Target, CEN-like protein 2: MFFNREISWNFLFIFFLQIMIDPDVPGPSDPYMREHLHWMVTDIPGTTDSTFGKELTSYEIPKPNIGIHRYVFVLFKQKKKHSITTPSSRDHFNTRSFSMQNDLGVPVAAAYFNARRPTAGRKPTYI

Starting minibinder: MSWYDLFAKFIYGPPDDDDEDPNNAQIVVFTEKGKRISVGGIKKDDAKKLAIEIVKEMLELLKKQ

Predicted structure:
Amino acid sequence: MFFNREISWNFLFIFFLQIMIDPDVPGPSDPYMREHLHWMVTDIPGTTDSTFGKELTSYEIPKPNIGIHRYVFVLFKQKKKHSITTPSSRDHFNTRSFSMQNDLGVPVAAAYFNARRPTAGRKPTYI
Amino acid sequence: MSWYDLFAKFIYGPPDDDDEDPNNAQIVVFTEKGKRISVGGIKKDDAKKLAIEIVKEMLELLKKQ
Repeated sequence: MFFNREISWNFLFIFFLQIMIDPDVPGPSDPYMREHLHWMVTDIPGTTDSTFGKELTSYEIPKPNIGIHRYVFVLFKQKKKHSITTPSSRDHFNTRSFSMQNDLGVPVAAAYFNARRPTAGRKPTYI
Repeated sequence: MSWYDLFAKFIYGPPDDDDEDPNNAQIVVFTEKGKRISVGGIKKDDAKKLAIEIVKEMLELLKKQ
């Protein structure tokens, strides 16, 4: 029986930047405020999860007011640990420009979920 | 078309109209190799916990490539 240790060790030396953005601000029909930055975690070891990284922008609960918004997670492979500058604002965030400024290259993964304003008498599902 | 161009269409293109259950997360993961996984049925009673699980799944898919 052979162990595939080299794959595990490769990810042990890789650090990731994750961001969470809302590209649909103030609403999806006319998103003239895009993007809004909801979360940024740097230096995530590739064998772990977001809780092991450094939070540069703290998690902000989605509060969509107009229509259905996407909340998009973008994952970048960092070239080295401790290489990410803290963004100065959540508003008018530009993922492409941020990638260029921090030498992140192209994203390696993305995911999203949708959310909308809760109906009357229901608790929000996002906190 | 480059991976970056496909990624930009995924994020900045028109939203998909088909999400009919606002109480369940639908997660679509798209990697450089084009793999998509929709993860439904995750309870949303802790939104940050959901966000942590989404990113954890993204990392797991990358490790398996």

The site is a largely hydrophobic stretch of the target's β-sheet and the loops around it. The binder's second helix lies across target W39, Y59, F73 and L75, its strand pairs with the sheet edge at target A110 and Y112, and its first helix reaches from target P107 to R70. All structures and outcomes here are computational predictions, and none has been checked by experiment.

## Round 1: Y12F, L50F, A51V

Binder Y12 hydrogen-bonds to target E35, L50 has no regular partner, and A51 sits against target W39, Y59 and F73. The variant ranks about level, so the starting design remains the incumbent. F12 trades the hydrogen bond for target I21 and P23, F50 finds target F113, and V51 adds target M20. Extra packing may offset the lost bond.

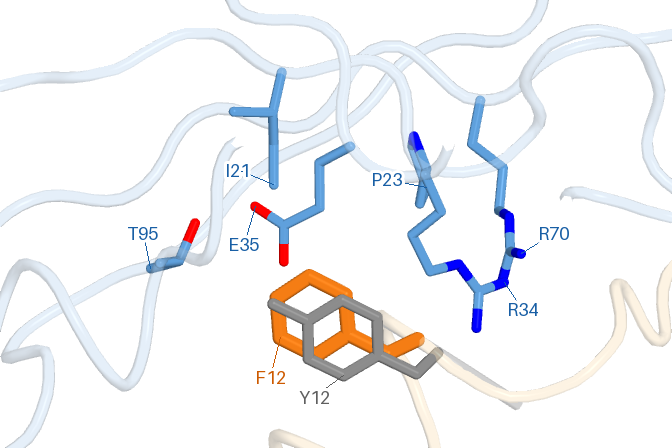
Y12F near target I21, P23 and E35, with the old side chain gray, the new one orange and target residues blue. These views use one predicted model apiece and draw its polar contacts as dashes; some don't hold up in repeat predictions, and the text doesn't count them.

## Round 2: P14G, V55T, M58F

Binder P14 grazes target R70, V55 rests on target Q18 and F73, and M58 spans target F73, L75 and A109 to A111. These mutations are predicted to be harmless, but are not kept. T55 leaves target F73 and hydrogen-bonds to Q18. F58 retains all of methionine's partners, suggesting that another large hydrophobe can fill this space.

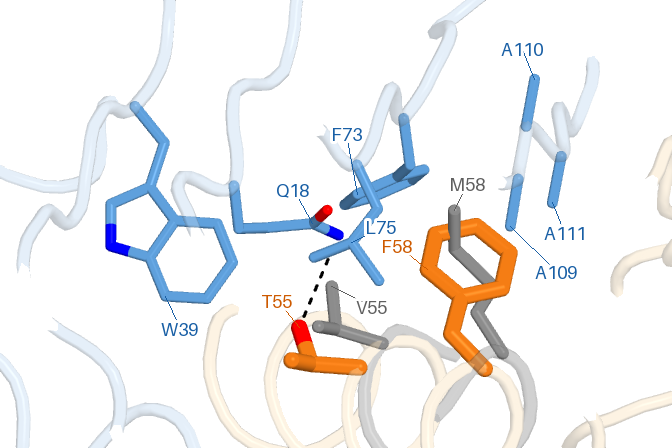
M58F and V55T beside target Q18, F73 and L75.

## Round 3: D45S, I54H, V55S

Binder D45 makes no lasting contact, I54 covers target F73 and F113, and V55 meets target Q18 and F73. This design ranks worse. S55 hydrogen-bonds to target Q18 and the S50 backbone but leaves F73, while H54 loses target F113. Polar groups probably compensate poorly for uncovering aromatic surface.

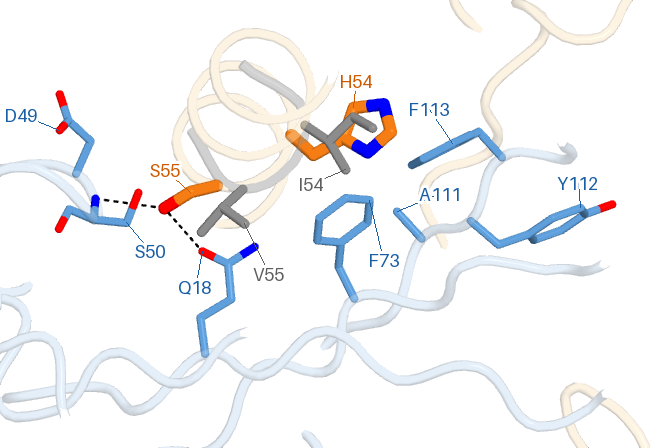
V55S and I54H with target Q18, S50, F73 and F113.

## Round 4: F10I, K56E, M58V

Binder F10 lies on target A110 and Y112, K56 on target D49, and M58 across the sheet. Binding is predicted to weaken. I10 contacts target V72 instead, E56 disengages, and V58 keeps only target L75. Valine looks too short, and glutamate may be repelled by target D49, though the effects cannot be separated.

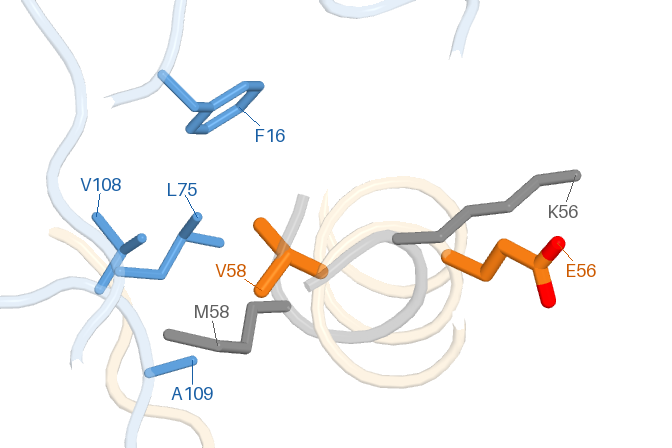
M58V and K56E, the old binder overlaid on the new pose, with target F16, L75 and A109.

## Round 5: I27M, A47F, K48V

Binder I27 and A47 only brush the target, whereas K48 touches target W39 and Y59 and forms a salt bridge with E55. The ranking hardly moves, and the incumbent stays. F47 gains target I61, P62, F113 and A115, perhaps balancing the lost salt bridge and the contacts that binder I52 gives up.

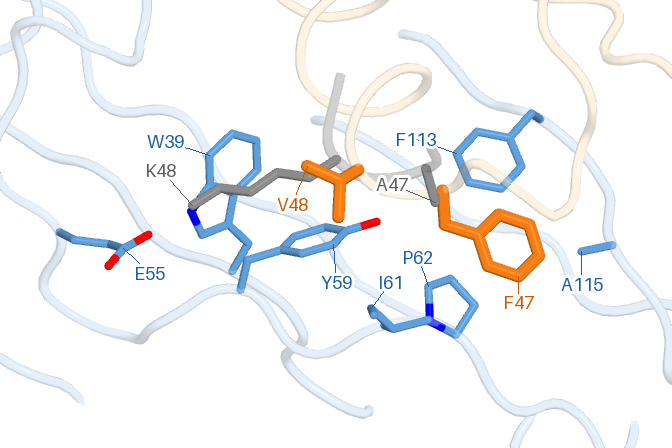
A47F and K48V near target E55, Y59, I61 and P62.

## Round 6: Q26N, E32V, L62F

Binder Q26 and E32 are at the fringe of the interface, while L62 rests on target F11 and V108. The combination is predicted to be harmful. The pose shifts, N26 loses contact, V32 settles on target V108, and F62 lets go of target F11. The ring may fit less well than leucine.

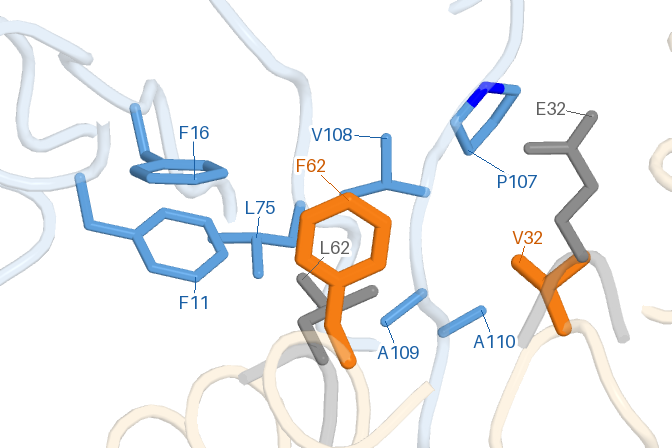
L62F and E32V beside target F11, F16 and V108.

## Round 7: P22I, V29Q, L62F

Binder P22 touches target R116, V29 skims target A110 and A111, and L62 meets target F11 and V108. The result ranks below the incumbent. Yet I22 gains partners, including target I68, and F62 keeps leucine's while adding target F16. The contacts do not explain the decline, although L62F is shared with the previous round.

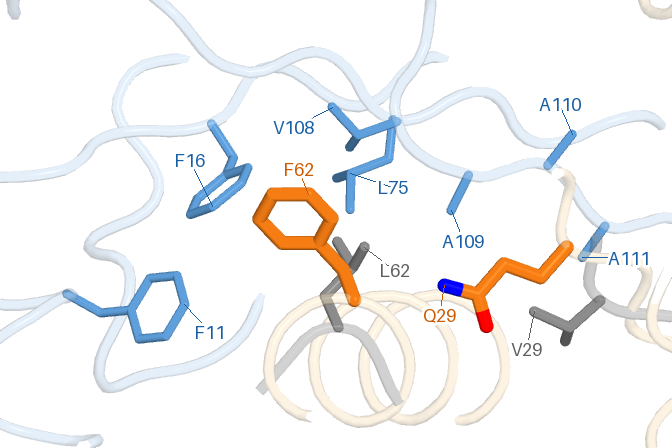
L62F and V29Q with target F11, F16, V108 and A110.

## Round 8: A51F, L62W, K63Y

Binder A51 faces the aromatic cluster around target Y59, and L62 and K63 both touch target F11. This variant is predicted to bind more weakly. F51 adds target M20, F113 and I127, while W62 and Y63 both leave target F11 for other neighbours. Three new rings may be more bulk than this helix face can comfortably seat.

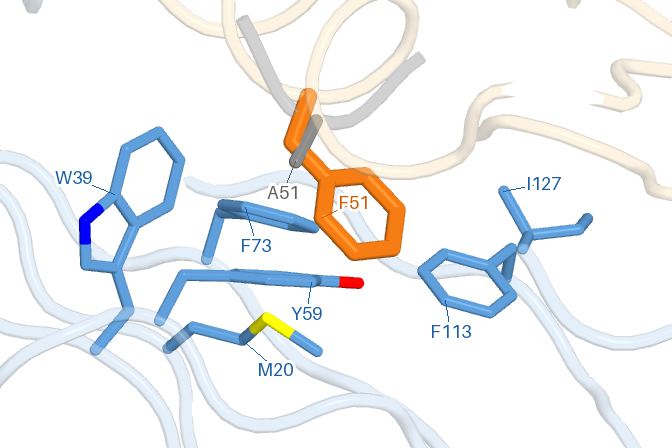
A51F among target M20, W39, Y59, F73 and F113.

## Round 9: D16K, A51S, K63E

Binder D16 has no stable partner, A51 contacts target W39, Y59 and F73, and K63 leans on target F11. The design ranks better and becomes the incumbent, carrying all three mutations forward. S51 preserves alanine's packing and hydrogen-bonds to target Y59, while E63 bonds to the backbone of target S8. These bonds, added with little bulk, plausibly outweigh the loss of binder K48's salt bridge.

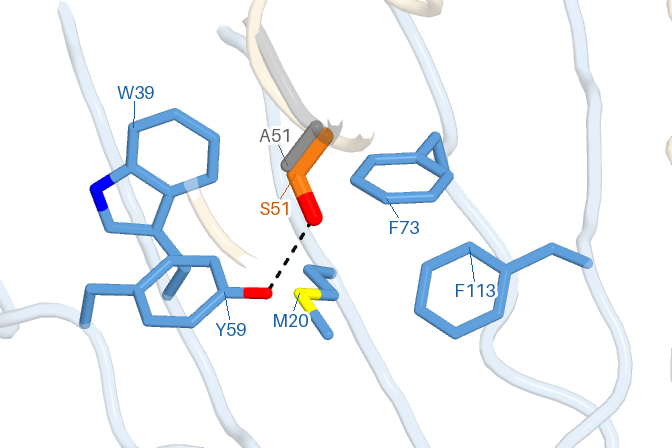
A51S among target W39, Y59 and F73.

## Round 10: V28N, F30L, A47P

In the new incumbent, binder V28, F30 and A47 make backbone hydrogen bonds to target A110, V108 and Y59, respectively. Mutating them is predicted to tighten binding, and all three changes are kept. L30 takes over the pairing with target A110 as N28 loosens, and P47 retains the bond to target Y59. The strand may sit better in this register, or proline may steady the start of the second helix.

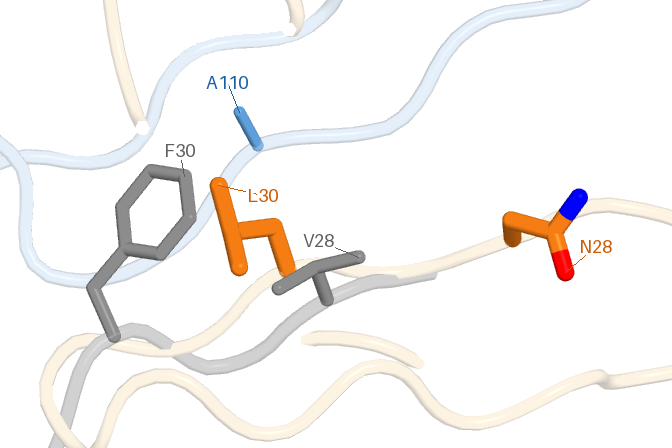
F30L and V28N near target A110, the old binder overlaid on the new pose.

## Round 11: D18T, E20I, A25Q

Binder D18, E20 and A25 have no persistent contact with the target. The mutations are predicted to be neutral and are not retained. I20 and Q25 both reach target I127, but touching this terminal residue seems to be worth little.

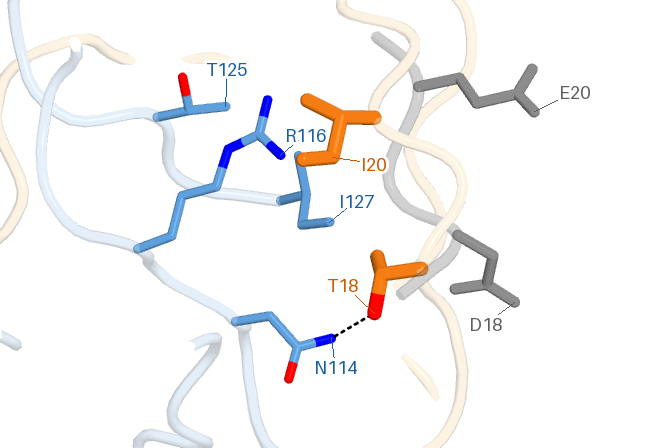
E20I and D18T near target R116, T125 and I127.

## Round 12: F7W, K16R, E63P

Binder F7 sits on target P107, K16 grazes target Y112, and E63 touches target F11. The set ranks worse. W7 spreads along target V108 to A110 and R16 engages target Y112, but P63 loses contact and binder W3 loses its hydrogen bond to target P107. The indole may displace its neighbours, and proline may disturb the end of the second helix.

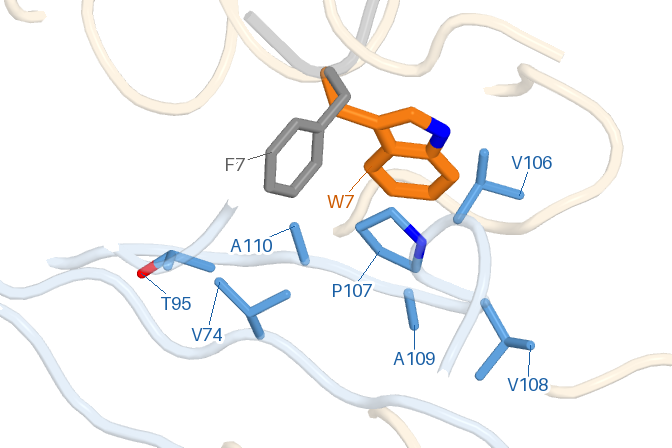
F7W beside target V74 and P107 to A110.

## Round 13: F10W, I54M, K56F

Binder F10 covers target A110 to Y112, I54 lies on target F73 and F113, and K56 meets target D49. Predicted binding is far weaker. Those contacts all survive, and W10 and M54 even add some, so they leave the drop unexplained. Crowding is one possibility, and replacing a positive charge with a phenyl ring beside an aspartate is another.

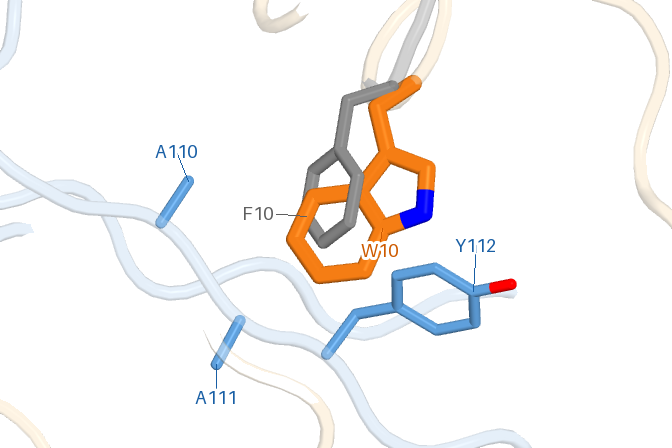
F10W against target A110, A111 and Y112.

## Round 14: Y4N, P14T, P15W

Binder Y4 contacts target V106, and P15 rests on target R70, which P14 just brushes. Together the mutations are predicted to be harmful. N4 no longer reaches target V106, and W15 finds no new partner despite its size. Losing the tyrosine's packing is a plausible cost.

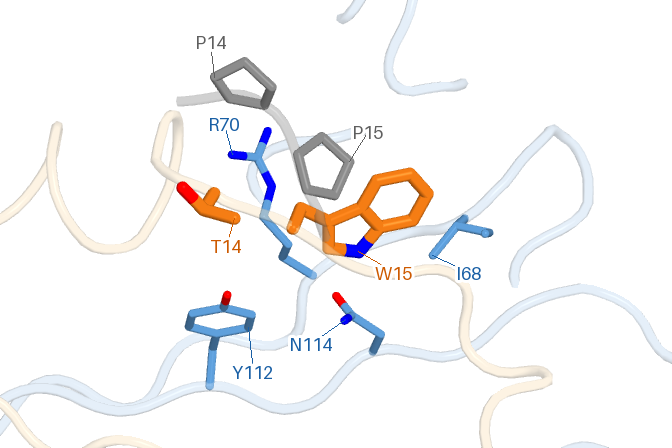
P15W and P14T near target R70 and Y112, the old binder overlaid on the new pose.

## Round 15: P14S, P15L, L59F

Binder P14 and P15 lie by target R70, and L59 sits on target F16 and L75. The variant ranks worse than the incumbent. L15 simply keeps proline's partner. F59 extends to target I44 and D49, but binder I52 loses target W39 and T51, as though the ring levers the helix out of place.

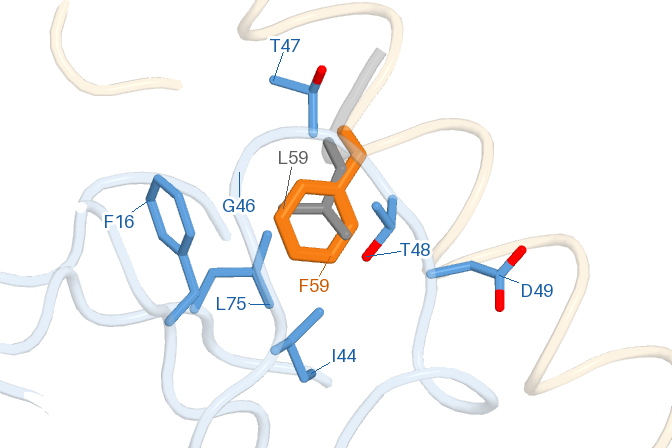
L59F among target F16, I44, D49 and L75.

## Round 16: F7Y, D17V, T31Q

Binder F7 contacts target P107, D17 is unengaged, and T31 skims target V108 and A109. Weaker binding is predicted. Y7 moves to target A110, V17 picks up target N114, and Q31 loses contact. As with F7W, binder Y4 comes off target V106, hinting that enlarging position 7 unsettles the first helix.

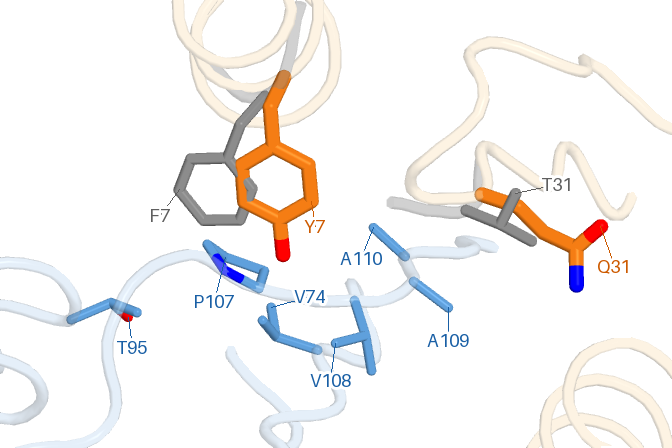
F7Y and T31Q with target P107, V108 and A110.

## Round 17: G13P, P22K, L59Y

The backbone of binder G13 hydrogen-bonds to target R70, P22 brushes target K123, and L59 touches target F16 and L75. This combination ranks worse. P13 still touches target R70 but forfeits the bond. Y59 hydrogen-bonds to target Q18, yet binder S51 and I52 both lose target W39, again suggesting that a ring at 59 displaces the helix.

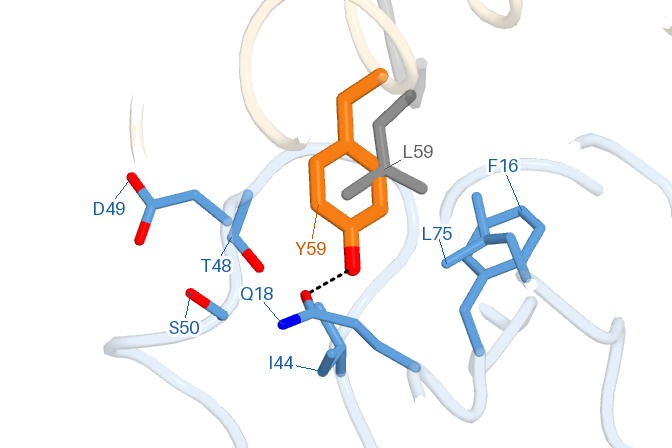
L59Y among target F16, Q18, D49 and L75.

## Round 18: P15I, T31L, E32A

Binder P15 rests on target R70, T31 lightly touches target V108 and A109, and E32 both contacts target V108 and pairs with its backbone. The design ranks far better and takes over as incumbent. I15 now bridges target P28, I68 and R70, while L31 stays peripheral and A32 keeps the backbone pairing. Isoleucine's wider packing is the most visible explanation, though removing a charge beside target V108 could also help.

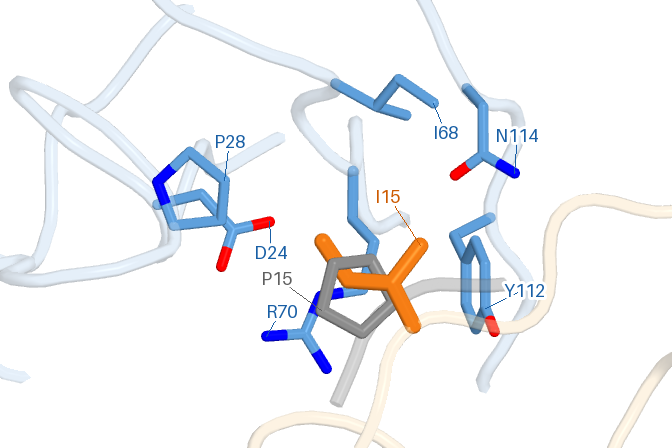
P15I beside target P28, I68 and R70.

## The resulting design

The best design overall is that of round 18: MSWYDLFAKFIYGPIKDDDEDPNNAQINVLLAKGKRISVGGIKKDDPKKLSIEIVKEMLELLEKQ

It combines P15I, D16K, V28N, F30L, T31L, E32A, A47P, A51S and K63E. It ranks far better than the start, and its interface is predicted with confidence.

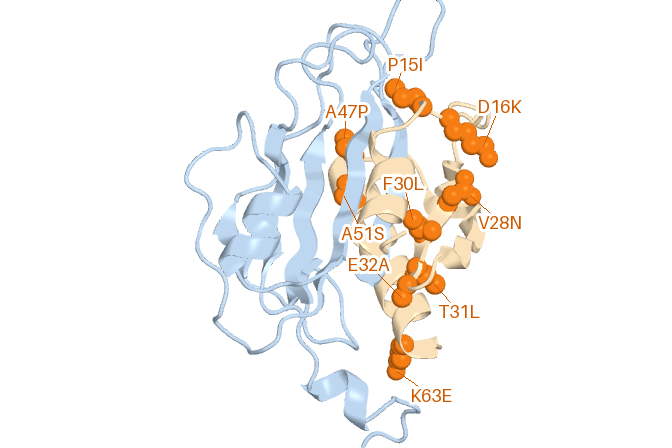
The final complex, target pale blue and binder pale orange, with side chains that differ from the start as orange spheres.

## What this target wants

Because the mutations come in threes, preferences at single positions are inferences. On the binder's second helix, the predictions favor an aliphatic face of I52, I54, V55, M58, L59 and L62 over the patch around target W39, F73 and L75. Phenylalanine at 58 and threonine at 55 are tolerated together. Binder position 51 does best small, with serine able to hydrogen-bond to target Y59, and lysine suits position 56 beside target D49.

On the first helix, they favor keeping binder W3, Y4, F7 and F10, followed by I11 and an aromatic at 12. Binder G13 offers its backbone to target R70, and isoleucine at 15 reaches target P28 and I68. The binder's strand holds on mainly through its backbone, pairing positions 30 and 32 with target A110 and V108.

The predictions disfavor designs with rings at binder 51, 59 or 62, larger rings at 7 or 10, a short side chain at 58, or polar residues at both 54 and 55. Added contact alone is a poor guide: the favored side chains gain packing or a hydrogen bond while leaving both helices seated.